Q: The target is a bacterial 5'-deoxynucleotidase, with this sequence: MENNFYSMVLRMKHVDRWGLMRNTWKESLSEHSLDVAVLAHALAVLRKKRFGKEADPHRAAVLALFHDASEIITGDLPTPVKYYNDEITSAYKKIEETASHSLLSFLPQDLQPDYEPLLIPQKEDQELWVLVKAADKLSALIKCLEEEKAGNLEFSVAKEAQLRALHQMELPEVELFLSEFLSGFTKTLDEQSSTVVEKNGQN

The starting binder is: HSKKMSREEIEAEIKRAEAKAKRMKAENPDGKSPYPEIFAQFVEIRKLIEKNAKTDEELVELLQQVVKNMEKF

The predicted pose of the binder on its target:
């Protein structure tokens, strides 16, 4: 039990997401966490560069890497269960808290302060957690778009729900990402790698 | 796949899960493992689903997802 934090967290590769859906490919919790880290970094960069607000893209990315780590203990309980009503949602959040504190306890005591902010949200990180939450929804939207590109209609309702939720966050960083970068996820590799309207056969 | 369960079978499953939670806690007196407490908390979620589900079909669907998640314990 002692010193098992890293071996436990790296079990994220064994947790599958979207368990209720007919998936064209499986998404592990590890892949999800990496995608959210990339997107949280992007949103923080856009906040700084395009909107002149304080944001730490490196910290946003690290918060995102660990944001679902407790699921290696709790599993990935599907959204219809987690959010059935306020009473169940509150009970589930207590489970997440128990799991997060347990993960933290698998570290030697002198290392715990370095990981506590990653596993247990701090007030000073509140604005970065808003960006991580947006990145989580963006990653879900992107999964839905990629499944649709593969011809799978199973994700059509989820896609519209994620898009509505993103707009409802009223974040200019999100709106900019949707307008400038989202179309790339519907393109082929050749289309994505072209800087001019011609195909070069880049491998 | 999952079996269809009657309300009586569901109630019996919840009772068995409660008994298992008590055994797991007794086997973890120092509180070193998080799994006994987390299992007990998921049993409470099963009870909340039973209390709040509008139809037997909804009850079965929601419970099966929690039960599947708890099989790792």
């Amino acid at each position: 039990m002692e010193n098992n934090f890293y071996s436990m967290v790296l079990r994220m590769k064994h947790v599958d997401r979207w368990g209720l859906m007919r998936n064209t490919w499986k998404e592990s919790l590890s892949e999800h966490s990496l995608d959210v880290a990339v997107l949280a970094h992007a949103l923080a960069v856009l906040r700084k560069k395009r909107f002149g607000k304080e944001a730490d893209p490196h910290r946003a990315a690290v918060l995102a890497l660990f944001h679902d780590a407790s699921e290696i203990i709790t599993g990935d309980l599907p959204t219809p269960v987690k959010y059935y009503n306020d009473e169940i949602t509150s009970a589930y959040k207590k489970i997440e808290e128990t799991a997060s504190h347990s993960l933290l306890s698998f570290l030697p005591q002198d290392l715990q302060p370095d990981y506590e902010p990653l596993l247990i949200p701090q007030k000073e990180d509140q604005e970065l957690w808003v960006l991580v939450k947006a990145a989580d929804k963006l990653s879900a939207l992107i999964k839905c778009l990629e499944e649709e590109k593969a011809g799978n209609l199973e994700f059509s309702v989820a896609k519209e729900a994620q898009l509505r939720a993103l707009h409802q966050m009223e974040l200019p960083e999100v709106e900019l990402f949707l307008s400038e970068f989202l179309s790339g996820f519907t393109k082929t590799l050749d289309e994505q790698s072209s800087t001019v309207v011609e195909k070069n056969g880049q491998n | 796949h999952s079996k269809k369960m009657s309300r009586e079978e569901i109630e019996a499953e919840i009772k068995r899960a409660e008994a298992k939670a008590k055994r797991m806690k007794a086997e973890n007196p120092d509180g070193k493992s998080p799994y006994p407490e987390i299992f007990a908390q998921f049993v409470e979620i099963r009870k909340l689903i039973e209390k709040n589900a509008k139809t037997d079909e909804e009850l079965v669907e929601l419970l099966q997802q929690v039960v599947k998640n708890m099989e790792k314990f």

A: Every structure and outcome here comes from computer prediction, with nothing measured in a lab.

Q: Suppose A17L were present, at a site in the binder's first helix with no lasting target contact. Would the binder be predicted to bind more poorly?

A: Yes, more poorly. Leucine makes no lasting contact either, so the interface doesn't explain the loss. The starting binder remains the working design.

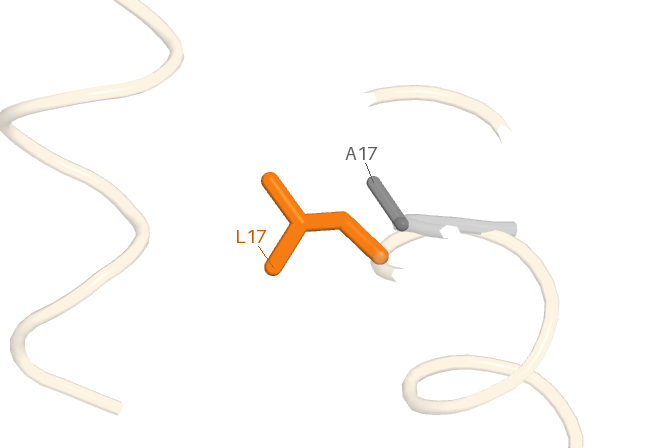
A17L, with the old binder overlaid on the new pose, the old side chain gray and the new one orange; target residues, blue in close-ups, are too distant to appear. These views use one predicted model apiece and draw its polar contacts as dashes; a bond that most other predictions lack is treated as absent in the text.

Q: In the binder, I38 rests against target T98 and A99, and I49 grazes target V81 and I88. Binder N69 hydrogen-bonds to the target's T74 backbone and touches its G75 and L77. Does predicted binding improve with I38L+I49F+N69H?

A: No, it is far worse. The binder has no reliable placement, so new contacts can't be read. The larger rings might crowd the interface, but no single mutation can be blamed.

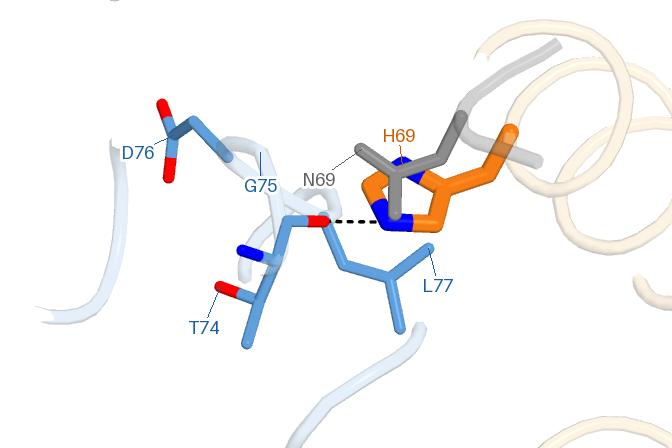
N69H beside target T74, G75, D76 and L77.

Q: Is S33Y+F42M+K72R predicted to be better, worse or the same? Binder S33 has no steady contact, F42 lies against target T74, Y92 and I95, and K72 skims target E71 through G75.

A: Far worse. Y33 makes no steady contact, R72 touches target G75, and M42 keeps only target I95. Binder Y35 also loses target I73. Removing the phenylalanine ring is a plausible cause, though these mutations aren't separated.

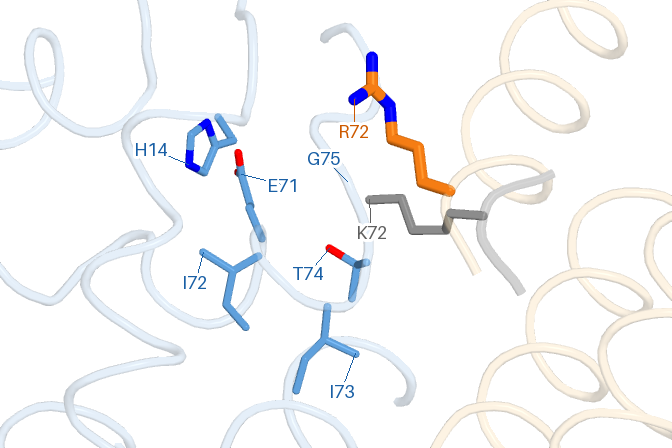
K72R near target H14 and E71 through G75.

Q: Suppose F42L alone replaced that ring against target T74, Y92 and I95. Would predicted binding suffer?

A: Yes, severely, leaving no dependable model of the complex. Leucine is hydrophobic too, so this site probably needs the reach and broad face of phenylalanine, which methionine also lacks.

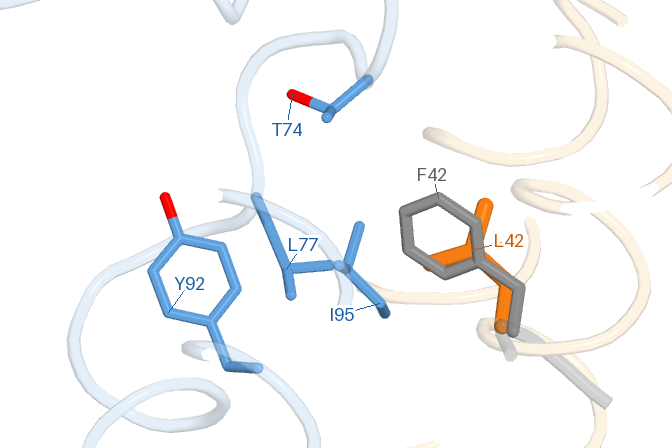
F42L among target T74, L77, Y92 and I95.

Q: Binder Q41 touches target I95 and hydrogen-bonds to target T98, A53 brushes target Y84, and N69 bonds to the target's T74 backbone. Is binding expected to improve with Q41R+A53M+N69S?

A: No, it is far worse, and the binder's position is uncertain. The design alters hydrogen-bonding residues on both the second and third helices, so the cause is ambiguous.

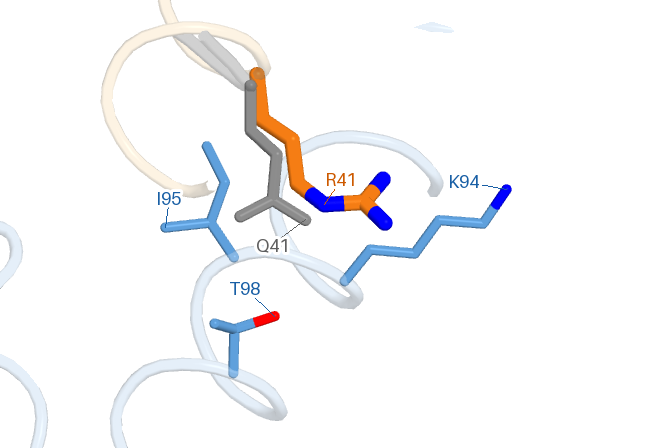
Q41R beside target K94, I95 and T98.

Q: How does Q41Y, replacing the glutamine at target I95 and T98, compare in prediction with the working design?

A: It is worse. Tyrosine touches target K94 and I95 but loses the hydrogen bond to T98. Binder F42 also loses target Y92, binder I45 loses target I95, and binder K51 loses its salt bridge to target E87. The bulky ring seems to unsettle the fit along the second helix.

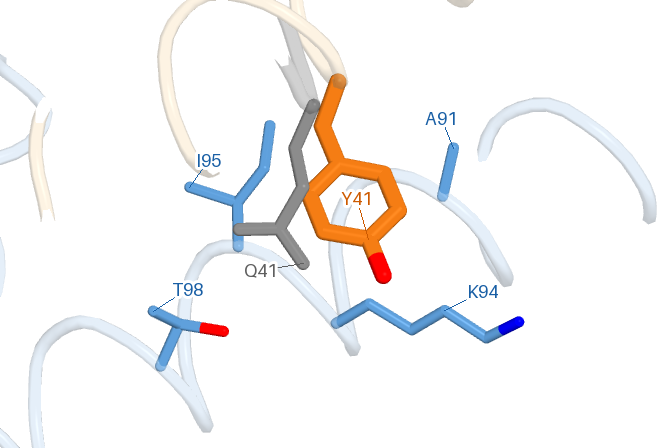
Q41Y with target A91, K94, I95 and T98.

Q: Suppose N69L were present, replacing the third-helix asparagine that bonds to the target's T74 backbone and touches its G75 and L77. Would the modelled binder be poorer?

A: No, better, and it becomes the working design. Leucine gives up the hydrogen bond but lies along target G75, D76 and L77. Binder P34 gains target I73, and binder F42 gains target L77. Covering this loop with a nonpolar side chain appears to be worth more than that bond, perhaps because polar groups are costly to pull out of water.

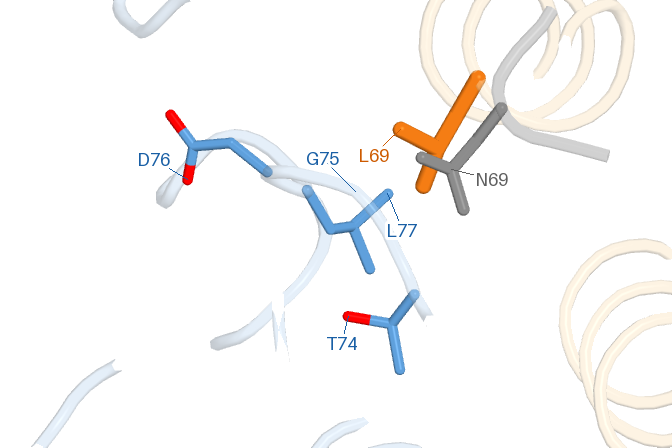
N69L beside target T74, G75, D76 and L77.

Q: Does the working design bind better in prediction with Q41R alone, in place of the glutamine at target I95 and T98?

A: No, far worse, with no trustworthy pose. Arginine can form hydrogen bonds, but it is longer and brings positive charge near target K94. Since neutral tyrosine also hurts, glutamine's size and fit to T98 probably matter beyond any charge effect.

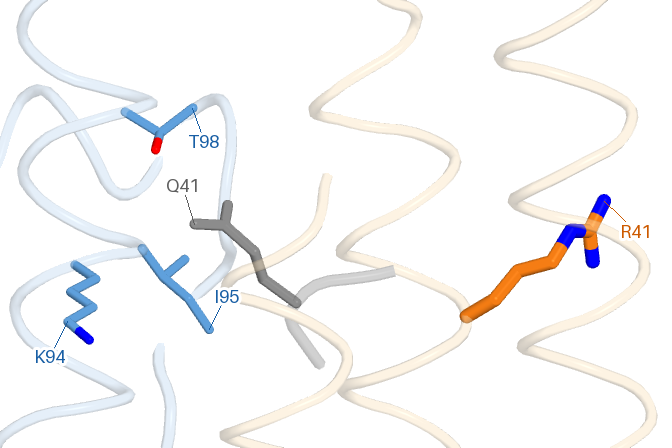
Q41R near target K94, I95 and T98, with the variant overlaid on the earlier design's pose.

Q: Binder Q65, in the third helix, meets target L20, P78 and V81. Is Q65H predicted to be better, worse or the same?

A: About the same, so Q65 stays. Histidine covers the same residues, suggesting that either polar side chain offers enough surface for this nonpolar patch.

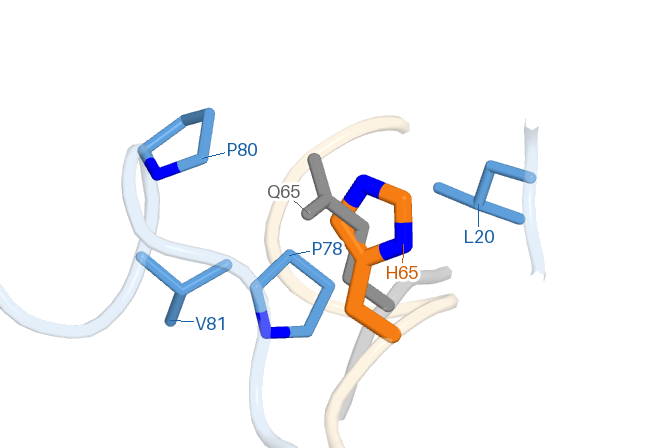
Q65H with target L20, P78, P80 and V81.

Q: Binder Q41 meets target I95 and T98, L69 lines target G75 through L77, and the terminal F73 touches target T74. Suppose Q41L+L69M+F73A were present. Would expected binding weaken?

A: Yes, greatly, and the docking becomes unreliable. Leucine can't hydrogen-bond to target T98, and alanine removes a large hydrophobic surface. Either could contribute, and methionine's own effect is unknown.

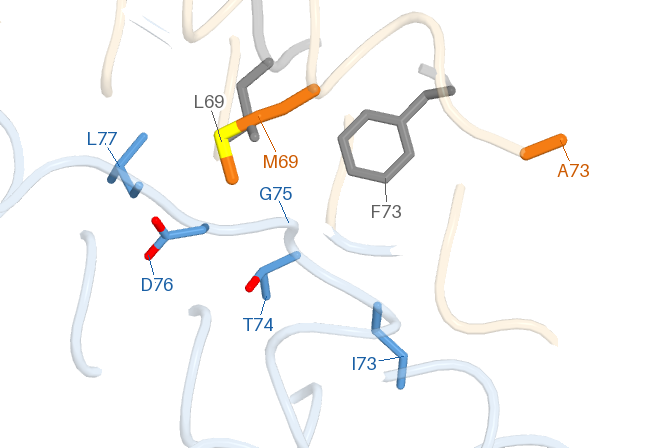
L69M and F73A beside target I73 through L77.

Q: Is predicted binding better with just F73Q, replacing the binder's ring next to target T74?

A: No, far worse, with no convincing arrangement of the chains. That is a large loss for a modest contact. A hydrophobic residue here may help hold the binder's end in place, which polar glutamine would do poorly.

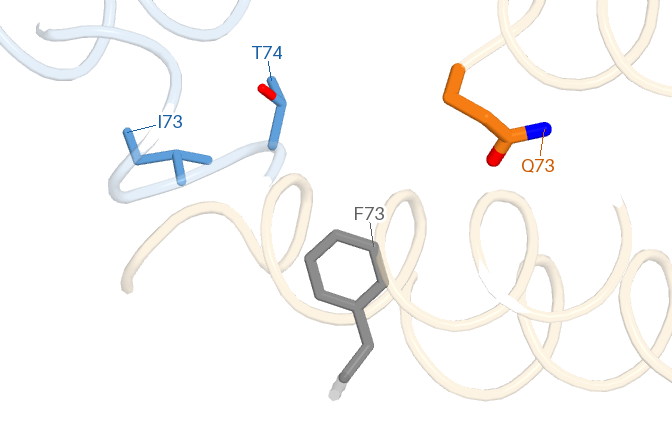
F73Q near target I73 and T74, with the variant overlaid on the earlier design's pose.

Q: Binder R46 and D56 have no lasting target contact, while L62 sits against target V81 and Y84. Where does R46L+D56H+L62M stand in prediction against the working design?

A: It is better and becomes the working design. M62 keeps the same partners, while L46 and H56 make no steady contact. A backbone hydrogen bond with target Y84 now involves binder K54 instead of N52, and the contacts of binder P34 with target I73 and binder F42 with target L77 disappear. The binder may settle slightly differently, but the contacts don't clearly explain the gain or credit any one mutation.

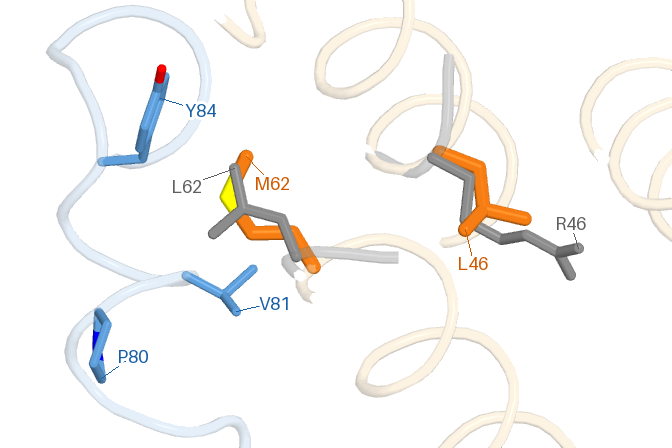
L62M and R46L, with target P80, V81 and Y84.

Q: Binder N52, late in the second helix, hydrogen-bonds to target N85 and E87. Suppose N52Y were present. Would the binder be predicted to fare worse?

A: Yes, worse. Tyrosine bonds to target E87 but not N85. Binder K54 loses its backbone bond with target Y84, E58 stops resting against that ring, and Q65 loses target V81. Binder F42, L59 and M62 gain target L77, Y84 and P80, respectively. The larger side chain may rearrange this region, with the gains apparently not making up for the losses.

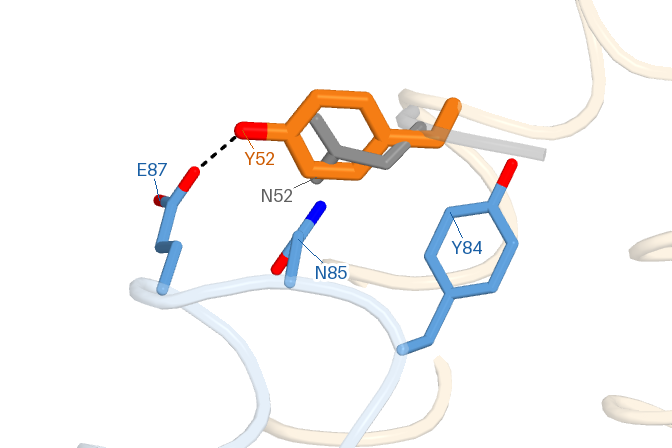
N52Y beside target Y84, N85 and E87.

Q: Does K3S+A17L+N52Y improve modelled binding? Binder K3 and A17 have no steady contact, and N52 bonds to target N85 and E87.

A: No, it is about the same, and the working design stays. S3 and L17 make no steady contact. Y52 now lies against target N85 and E87 and forms a backbone hydrogen bond with Y84. Binder E37 loses target T98, and K51 loses its salt bridge. A17L and N52Y each hurt alone, so their effects seem to depend on context, in a way the contacts leave unclear.

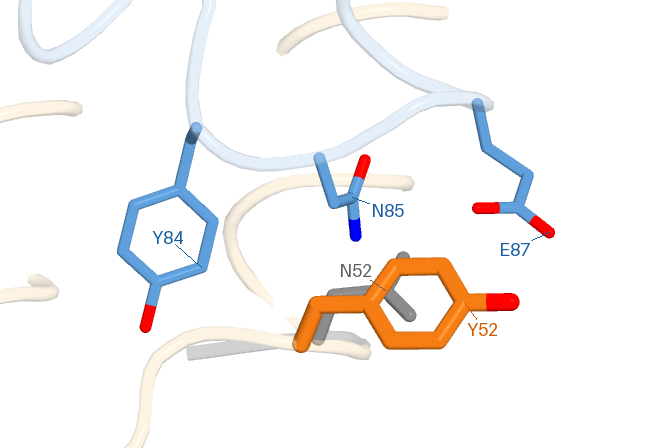
N52Y with target Y84, N85 and E87.

Q: Binder K51 pairs with target E87, K54 has a backbone bond with target Y84, and L69 lines target G75 through L77. Is K51N+K54Y+L69D predicted to be better, worse or the same?

A: Far worse, and the binder can't be placed with confidence. Aspartate would put negative charge near target D76 and nonpolar L77, while asparagine can't keep the salt bridge. Both are plausible costs, but neither is isolated.

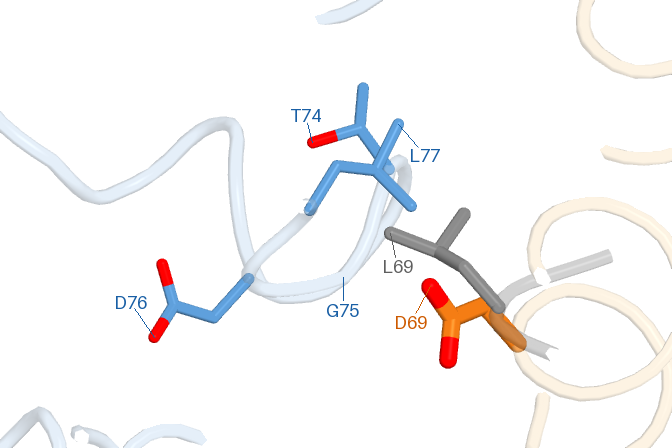
L69D beside target T74, G75, D76 and L77.

Q: Suppose I45M were present, where the binder's second helix meets target A91, Y92 and I95. Would predicted binding fall?

A: No, it is about as good as before, and I45 stays. Methionine keeps target I95 and reaches L77 in place of A91 and Y92, while binder L48 loses target I88. A flexible hydrophobic side chain seems able to trade one nonpolar contact for another.

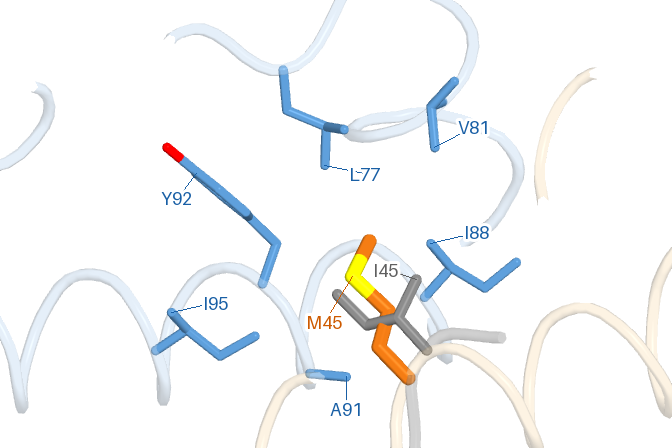
I45M among target L77, V81, I88, A91, Y92 and I95.

Q: Binder F73 now only grazes target I73 and T74. Is F73L expected to bind better?

A: No, about the same, so F73 stays. Leucine just brushes target I73, and binder Q65 loses target V81. Set beside glutamine's result in an earlier working design, this suggests that hydrophobic character matters more here than a ring.

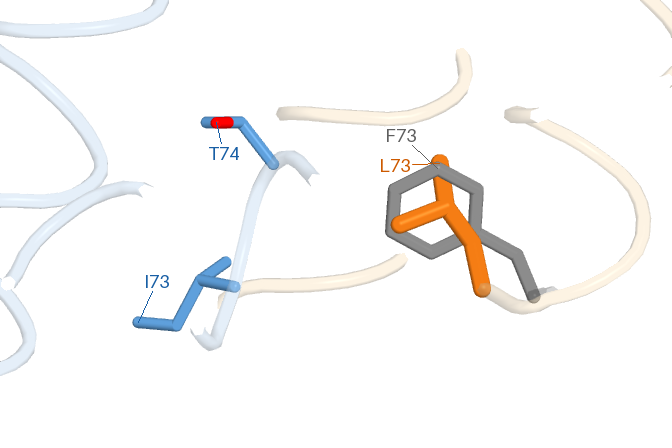
F73L near target I73 and T74.

Q: Which design is best overall?

A: The one carrying R46L+D56H+L62M+N69L, which is predicted to bind far better than the start, with a confidently modelled interface. Its sequence is: HSKKMSREEIEAEIKRAEAKAKRMKAENPDGKSPYPEIFAQFVEILKLIEKNAKTHEELVEMLQQVVKLMEKF

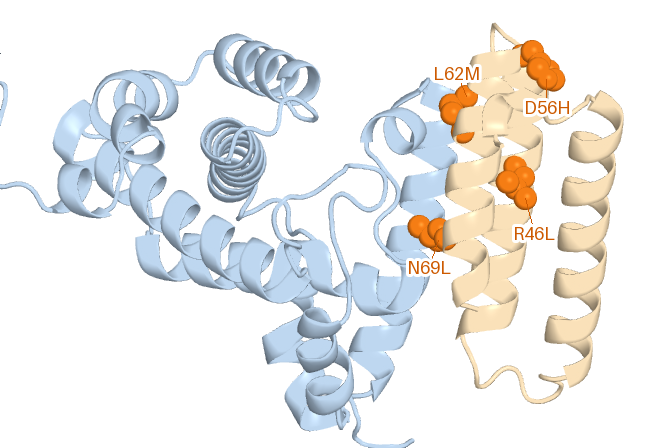
The whole final complex, with the target pale blue, the binder pale orange and side chains that differ from the start as orange spheres.

Q: What does this target want from a binder?

A: The predictions favor a largely hydrophobic face built from the binder's second and third helices. Binder I38, F42, I45 and L48 follow the target helix from I88 to A99, with phenylalanine preferred at 42 and methionine tolerated at 45. Glutamine is favored at 41 for its hydrogen bond to target T98.

Binder position 69 favors leucine against the target's G75 to L77 loop, and 73 favors a sizable hydrophobic residue. Binder M62 covers target V81 and Y84, while glutamine or histidine suits 65. At the polar edge, binder K51, N52, K54 and E58 supply a salt bridge and hydrogen bonds around target Y84, N85 and E87.

The predictions argue against leucine at binder position 42, arginine or tyrosine at 41, and glutamine at 73. They also discourage A17L or N52Y alone and, less certainly, negative charge at 69.